Designing a minibinder for a SnoaL-like domain-containing protein

How can a small helical protein cover a surface that is partly oily and partly charged? The site on this target, a SnoaL-like domain-containing protein, mixes leucine and phenylalanine side chains with accessible backbone and a helix bearing arginine and lysine. A binder has to displace water from the nonpolar parts while leaving the polar groups with suitable partners.

Target sequence: MTTQTSARELAETYFRAWEAGDFDTMRGLLADDVDFVGALGTARGTEEALAGLRGLGKVLEKIDVKVRVAEGDEVITWFDLCTAVAPPAPTANWMHVAHGKIARIRVTFDPRGLLEGFAKSS

Starting binder, 74 residues: SRFRRAYREFARLLKEAIEREGGDKAEVKRAVRRAMRRRFDRDEASDEEIEDLVELFFGFIDLRYLVIIARAYQ

This is the structural model for those sequences.
């Protein structure tokens, strides 16, 4: 018996796809009007969100998930964001799922490492 | 590496664009993209490499933080 994809499963697929650079899969997970608010900026709609994910993906080395908690249509994933630019950043990602798609994403982390890393010559 | 050279030039042009265009992220983005394309022949930096840098900086990073990066860039 097949069942609908849970919010937990959508989040799991999102992070796996992002780490693999599979933005076609990621596009299928996001609502057309997805609302993204992160520590350094925001994005509205699928294409803006994907542009940001592709952008950060260029320096992404690893997404080291520590814990994921799901309740109904809400999922929170705690992970270390590992980039080429800064030390690993403990990060919380909160997703709200609506109509089988990720409709809202909130991300928080201390942005000082990335800001300093981008300001330094390589 | 080509990426490091493109990155250094991107950072310089970002600083210049912020100084000229002020507080409009979309205008700063367009100015930096144009300036990068003028600065590099396709053999030096492809359109894709330029867009990679544009997506990295203008994807999730608000202009106020781009200002911080540009002012602090060594």
């Amino acid at each position: 018996m097949t069942t609908q994809t849970s919010a937990r499963e959508l989040a799991e697929t999102y992070f796996r796809a992002w780490e693999a650079g599979d933005f076609d899969t990621m596009r299928g997970l996001l609502a057309d009007d997805v609302d993204f608010v992160g520590a350094l900026g925001t994005a509205r709609g699928t294409e803006e969100a994907l542009a940001g994910l592709r952008g950060l993906g260029k320096v992404l080395e690893k997404i080291d998930v520590k814990v994921r908690v799901a309740e109904g249509d809400e999922v929170i994933t705690w992970f270390d964001l590992c980039t080429a630019v800064a030390p690993p950043a403990p990060t919380a990602n909160w997703m709200h799922v609506a109509h089988g798609k990720i409709a809202r994403i909130r991300v928080t982390f201390d942005p000082r490492g990335l800001l300093e890393g981008f300001a330094k010559s390589s | 590496s080509r990426f490091r050279r493109a990155y250094r030039e991107f950072a310089r042009l970002l600083k210049e664009a912020i100084e000229r265009e002020g507080g409009d992220k979309a205008e700063v983005k367009r100015a930096v993209r144009r300036a990068m394309r003028r600065r590099f022949d396709r053999d030096e930096a492809s359109d894709e490499e330029i867009e990679d840098l544009v997506e990295l900086f203008f994807g999730f990073i608000d202009l106020r933080y781009l200002v911080i990066i540009a002012r602090a860039y060594q």

All structures and binding effects here come from computation, and none is measured. Each candidate is made from the baseline, the best design so far, and compared with it. Mutations always refer to the binder.

1. Problem: Is predicted binding gained or reduced with L56R/I61M/I69W? Solution: Greatly reduced. In the baseline, binder L56 rests against target G55, V59 and F118, binder I61 against target L40 and F118, and binder I69 against target L115 and F118. The candidate cannot be placed reliably on the target. Adding charge and bulk around one phenylalanine plausibly disrupts a nonpolar cluster, but no single mutation can be blamed.

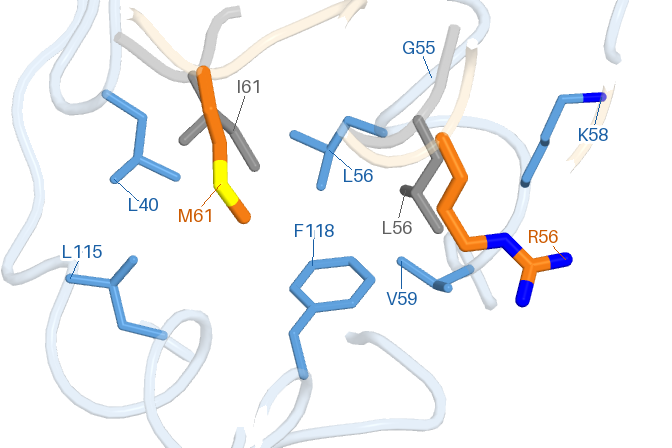
L56R and I61M with target L40, G55, L56, K58, V59, L115 and F118, showing old side chains in gray, new ones in orange and target residues in blue. Dashes in these pictures mark polar contacts in a single prediction; the description keeps to bonds found in a majority of the models.

2. Problem: Is the A11L/E21H/Y65Q candidate expected to bind the target worse? Solution: Yes, far worse. Binder A11 and E21, in helix 1, have no consistent target contacts, whereas Y65, in helix 4, lies against target L40 and L115. No dependable bound structure emerges. Loss of the aromatic ring is the natural suspect, although this candidate does not isolate it.

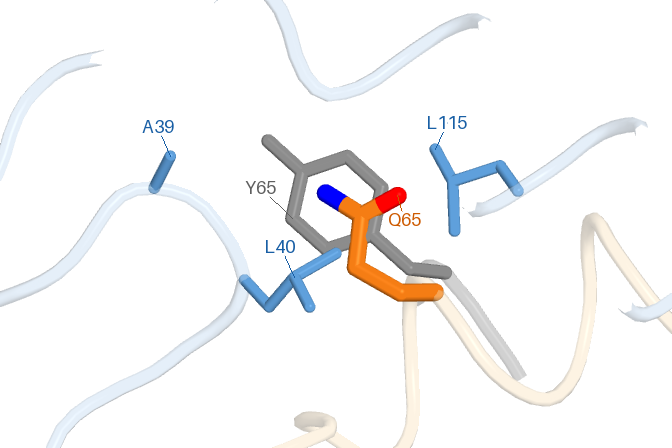
Y65Q with target A39, L40 and L115.

3. Problem: If Y65E were made, would predicted binding suffer? Solution: Yes, severely. Glutamate replaces the ring that covers target L40 and L115, and the binder's position becomes uncertain. Leucines offer a carboxylate nothing in exchange for its surrounding water, so this position probably needs a large nonpolar face.

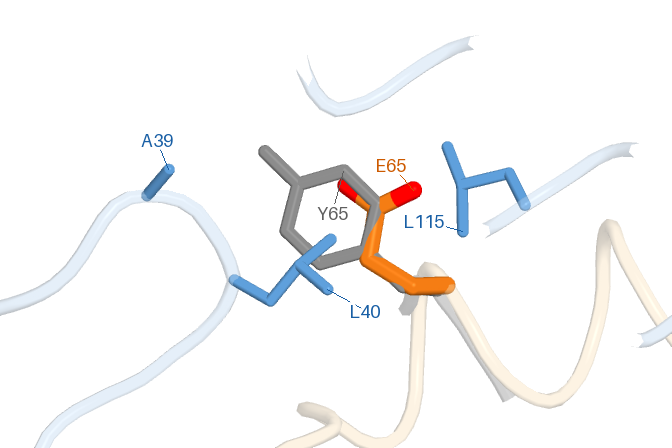
Y65E, overlaid on the baseline's pose, with target A39, L40 and L115.

4. Problem: Should E55M be considered a predicted downgrade from the baseline? Solution: Yes, a downgrade. Binder E55, in helix 3, lies along target R54 and forms a salt bridge with it. Methionine still touches the arginine but cannot pair with its charge, which suggests that the ionic interaction adds something beyond contact alone.

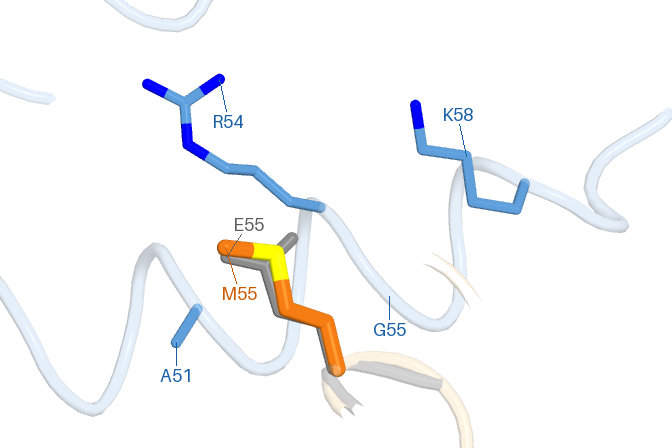
E55M with target A51, R54, G55 and K58.

5. Problem: Does modelled binding rise or fall with E55S? Solution: It falls sharply. The baseline's salt bridge to target R54 is no longer possible, and the candidate has no trustworthy placement. Serine is both neutral and short, so it may forfeit the side-chain contact that methionine retains as well as the charge.

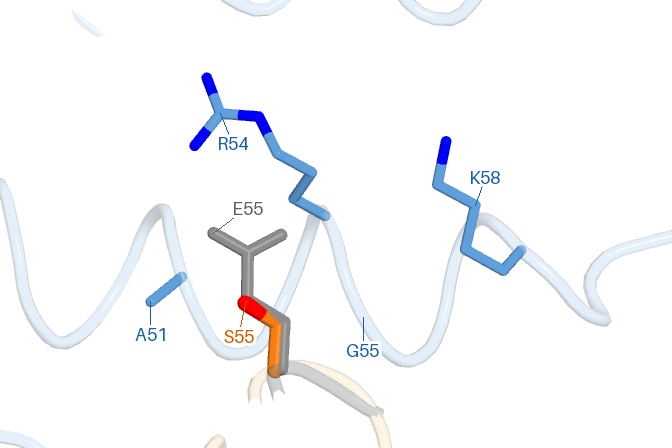
E55S with target A51, R54, G55 and K58.

6. Problem: Is the Y7K candidate predicted to bind the target worse? Solution: Yes, worse. Binder Y7 reaches from helix 1 to form a hydrogen bond with the backbone of target F118. With lysine, the complex is too uncertain for contacts to be assigned. Lysine can also donate hydrogen bonds, but a rigid ring presumably positions its donor better than a flexible chain does.

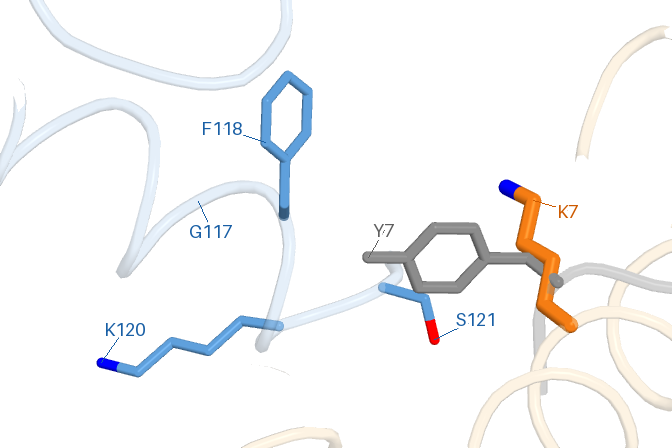
Y7K with target G117, F118, K120 and S121.

7. Problem: If E55D were made, would computed binding suffer? Solution: No, it would hold steady. Aspartate keeps the salt bridge to target R54, while its shorter side chain now leans on target A51. Taken with the methionine and serine candidates, this implies that negative charge matters more here than exact length. The baseline keeps E55.

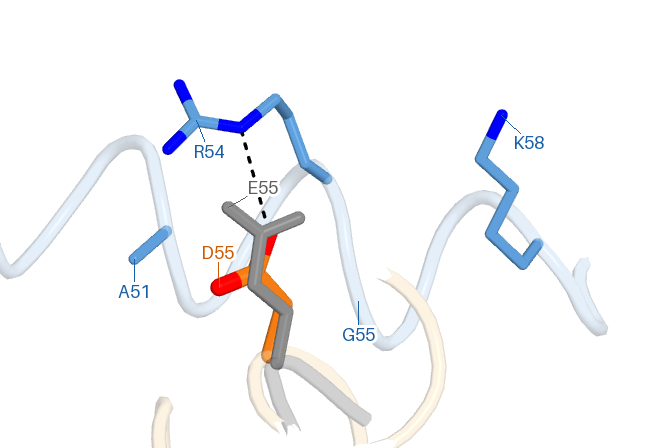
E55D with target A51, R54, G55 and K58.

8. Problem: Does A11L count as a predicted downgrade from the baseline? Solution: No, an upgrade. Binder A11 has no regular contact with the target, but leucine reaches target A119. Binder I69 also gains contact with that alanine, while binder Y73 loses its hold on it. The larger nonpolar side chain appears to fill spare room beside this target helix. A11L is carried forward.

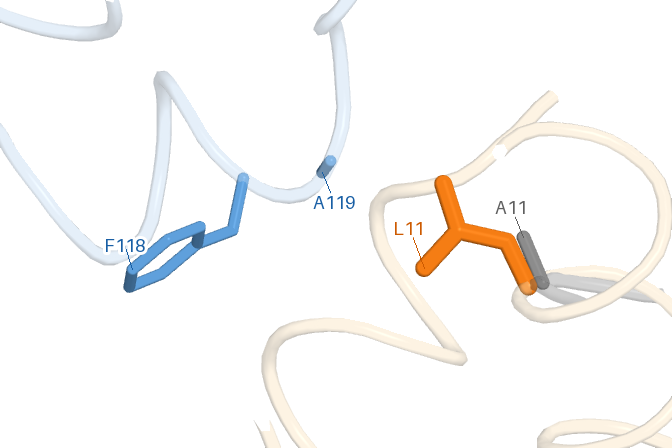
A11L with target F118 and A119.

9. Problem: Is predicted binding gained or reduced with Y73A? Solution: Gained. In the current baseline, Y73 sits in the binder's terminal loop and only grazes target A119, as does the alanine that replaces it. The ring seems dispensable, though the contacts do not explain the improvement. Y73A joins A11L in the baseline.

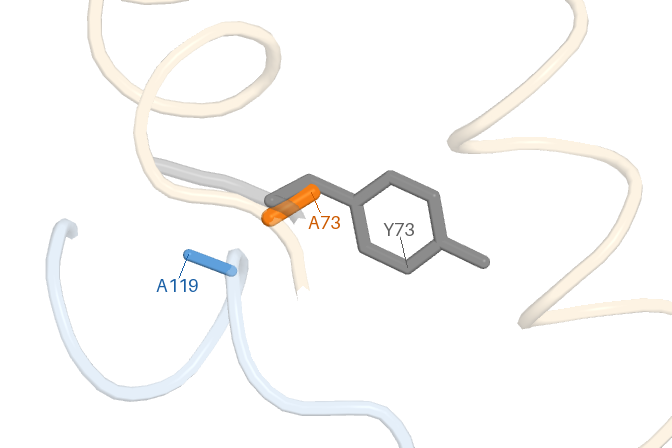
Y73A with target A119.

10. Problem: Is the G59F candidate expected to bind the target worse? Solution: Yes, much worse. Binder G59, in helix 3, lightly brushes target E48, A51 and G52, and phenylalanine makes firmer contact with target A51. An added contact need not help: glycine probably lets the two helices approach closely, and a bulky ring may wedge them apart.

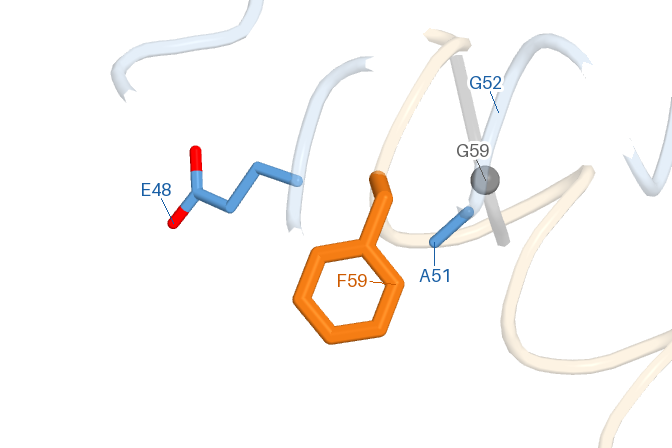
G59F with target E48, A51 and G52.

11. Problem: If E21H were made, would modelled binding suffer? Solution: No, it would stay about level. Neither residue at this helix 1 position engages the target consistently. Elsewhere, binder G59 gains a backbone hydrogen bond with target G52, and binder F60 exchanges target F36 for L40 and G55. These shifts bring no clear benefit, and the baseline is unchanged.

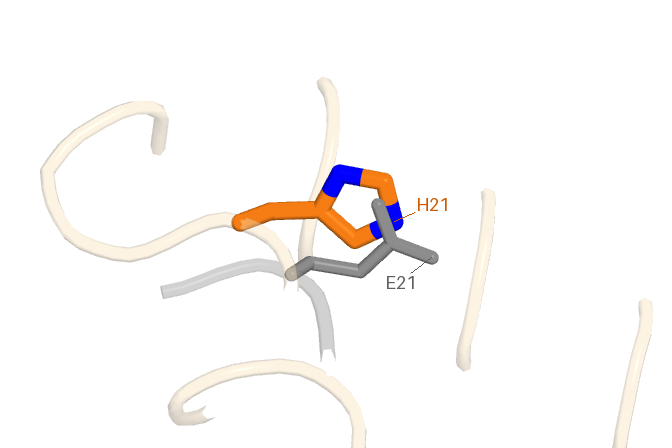
E21H, with no target residue near enough to draw.

12. Problem: Should D52F be considered a step down in predicted binding? Solution: No, essentially a lateral move. Binder D52, in helix 3, touches target K58 and forms a salt bridge with it. Phenylalanine keeps the contact without the charge pairing. Either a ring against lysine's hydrocarbon chain compensates, or this salt bridge contributes little. The baseline keeps D52.

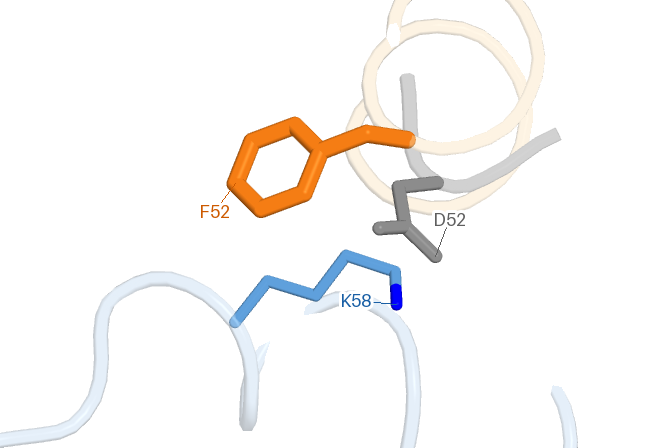
D52F with target K58.

13. Problem: Is computed binding strengthened or weakened by I69Y? Solution: Greatly weakened. Binder I69, in helix 4, nestles among target L115, F118 and A119, whereas the tyrosine candidate yields no reliable complex. A space that suits a compact, branched side chain is probably too tight for a long ring tipped with a hydroxyl.

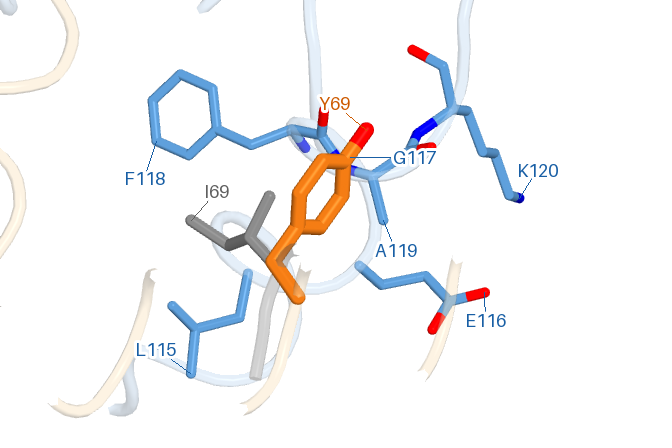
I69Y, overlaid on the baseline's pose, with target residues L115 through K120.

14. Problem: Is the L56D candidate predicted to bind the target worse? Solution: Yes, far worse. Binder L56 contacts target V59 and F118, while aspartate instead forms salt bridges with target R54 and K58. Binder D52 loses its pairing with that lysine, and binder L11 leaves target A119, although binder F60 gains contacts with target L40, G55 and F118. The new ion pairs apparently cannot repay the lost nonpolar contact and the disturbance around it.

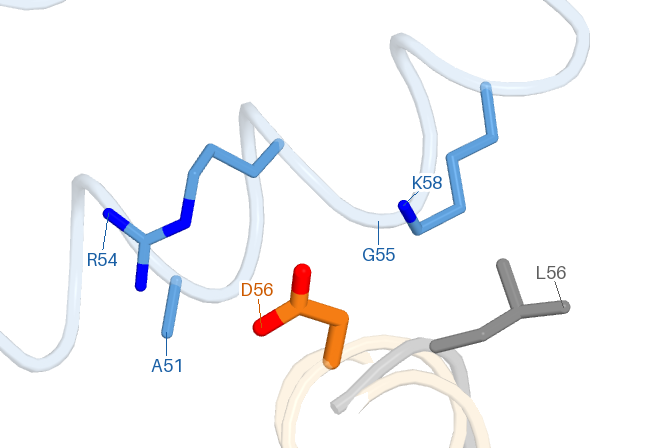
L56D, with the baseline binder overlaid on the new pose, beside target A51, R54, G55 and K58.

15. Problem: If R8Q/D62N/A73L were made, would predicted binding suffer? Solution: Yes, badly. Binder R8 rests on target S121, which glutamine only skims. Binder N62 preserves the backbone hydrogen bond that D62 makes with target L40. Binder L73 presses on target A119, while binder L11 loses that contact. Competition between the leucines is one possible cause and the removal of charges is another, but their effects cannot be separated.

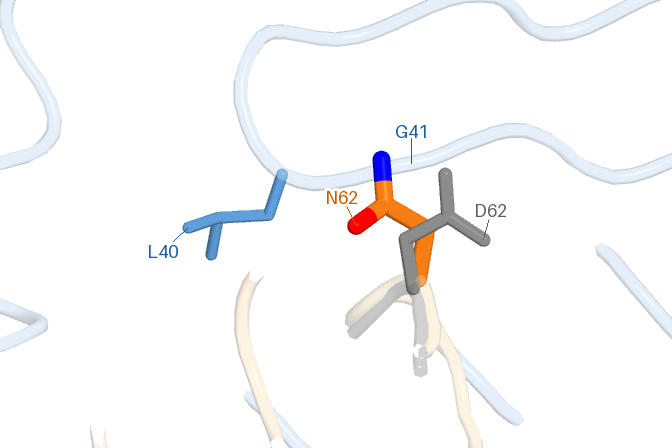
D62N with target L40 and G41.

16. Problem: Should A6I/E21H/V54L be regarded as a predicted downgrade from the baseline? Solution: No, an upgrade. Binder positions 6 and 21 in helix 1 and 54 in helix 3 make no lasting target contact before or after, and binder R8 loses its contact with target S121, so the interface offers no clear explanation. E21H alone changes little, which points toward the other mutations or the combination, perhaps through better packing within the binder. All three are carried forward.

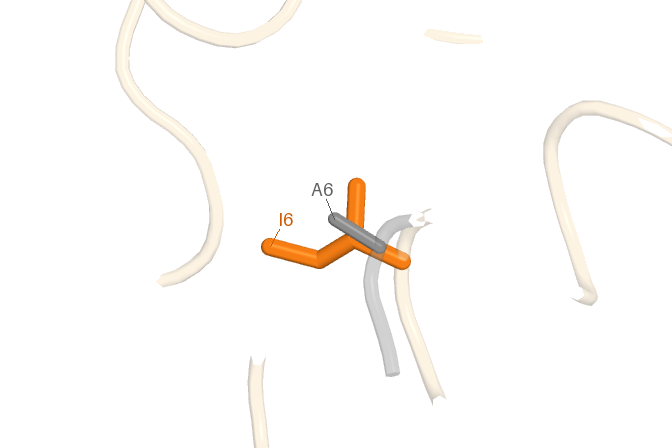
A6I, with no target residue near enough to draw.

17. Problem: Is modelled binding gained or reduced with R8V/Y65F/I69V? Solution: Reduced. Binder position 8 switches its contact from target S122 to S121. Binder F65 still covers target L40 and L115, and binder V69 still meets target L115, F118 and A119. With the partners so similar, the cause is unclear. A looser fit by valine, the missing hydroxyl or the lost arginine could each contribute.

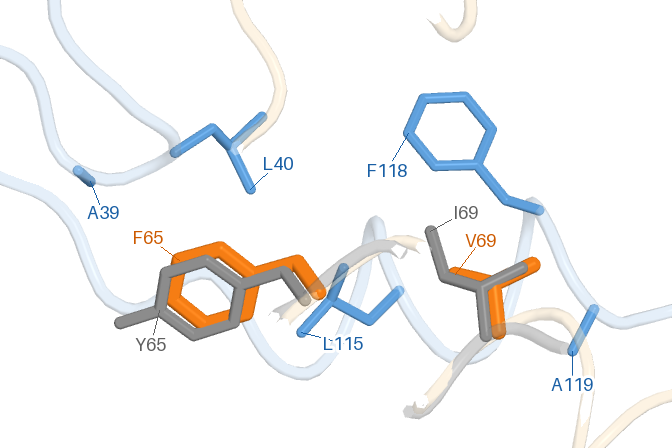
I69V and Y65F with target A39, L40, L115, F118 and A119.

18. Problem: Is the F57W candidate expected to bind the target worse? Solution: Yes, by a wide margin. Binder F57, in helix 3, sits against target F118, and with tryptophan no bound arrangement is predicted with confidence. Both side chains are aromatic, so the likely difficulty is fitting the larger indole among the other binder residues around the target's ring.

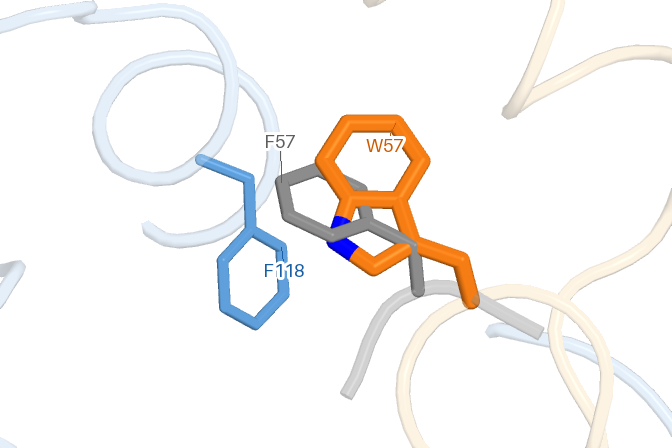
F57W with target F118.

The best design overall is candidate 16, which carries A6I/A11L/E21H/V54L/Y73A relative to the start. It is predicted to bind far better than the starting binder, and its interface is modelled with confidence.

Final sequence: SRFRRIYREFLRLLKEAIERHGGDKAEVKRAVRRAMRRRFDRDEASDEEIEDLLELFFGFIDLRYLVIIARAAQ

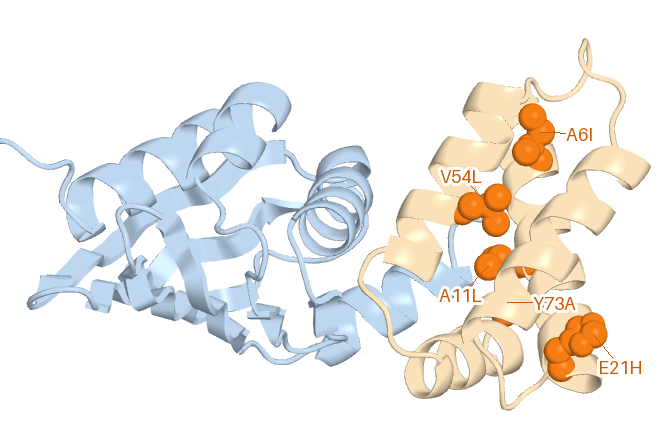
The whole final complex, with the target in pale blue, the binder in pale orange and the side chains that differ from the start as orange spheres.

The predictions favor a closely fitted nonpolar surface around target F118, L40 and L115. Binder L56, F57, F60, I61 and I69 all meet the phenylalanine, and binder Y65 covers both leucines. Positions 56 and 69 appear to need medium-sized aliphatic side chains, 57 a ring no larger than phenylalanine's, and 65 an aromatic face. The case for binder F60 and I61 rests on their contacts, since neither is mutated alone. Near target A119, the preferred binder pairing is leucine at 11 with alanine at 73.

Around this core, the predictions favor an acid at binder position 55 to pair with target R54, and tyrosine at binder position 7 to bond with the backbone of target F118. The binder's loop adds backbone hydrogen bonds from F60 to target G41 and from D62 to target L40, while binder position 52 can trade its charge for a ring. Mutations away from the interface may also help. The changes to avoid, as modelled, are charge at binder positions 56 or 65, a neutral residue at 55, larger rings at 57 or 69, and bulk in place of the glycine at 59.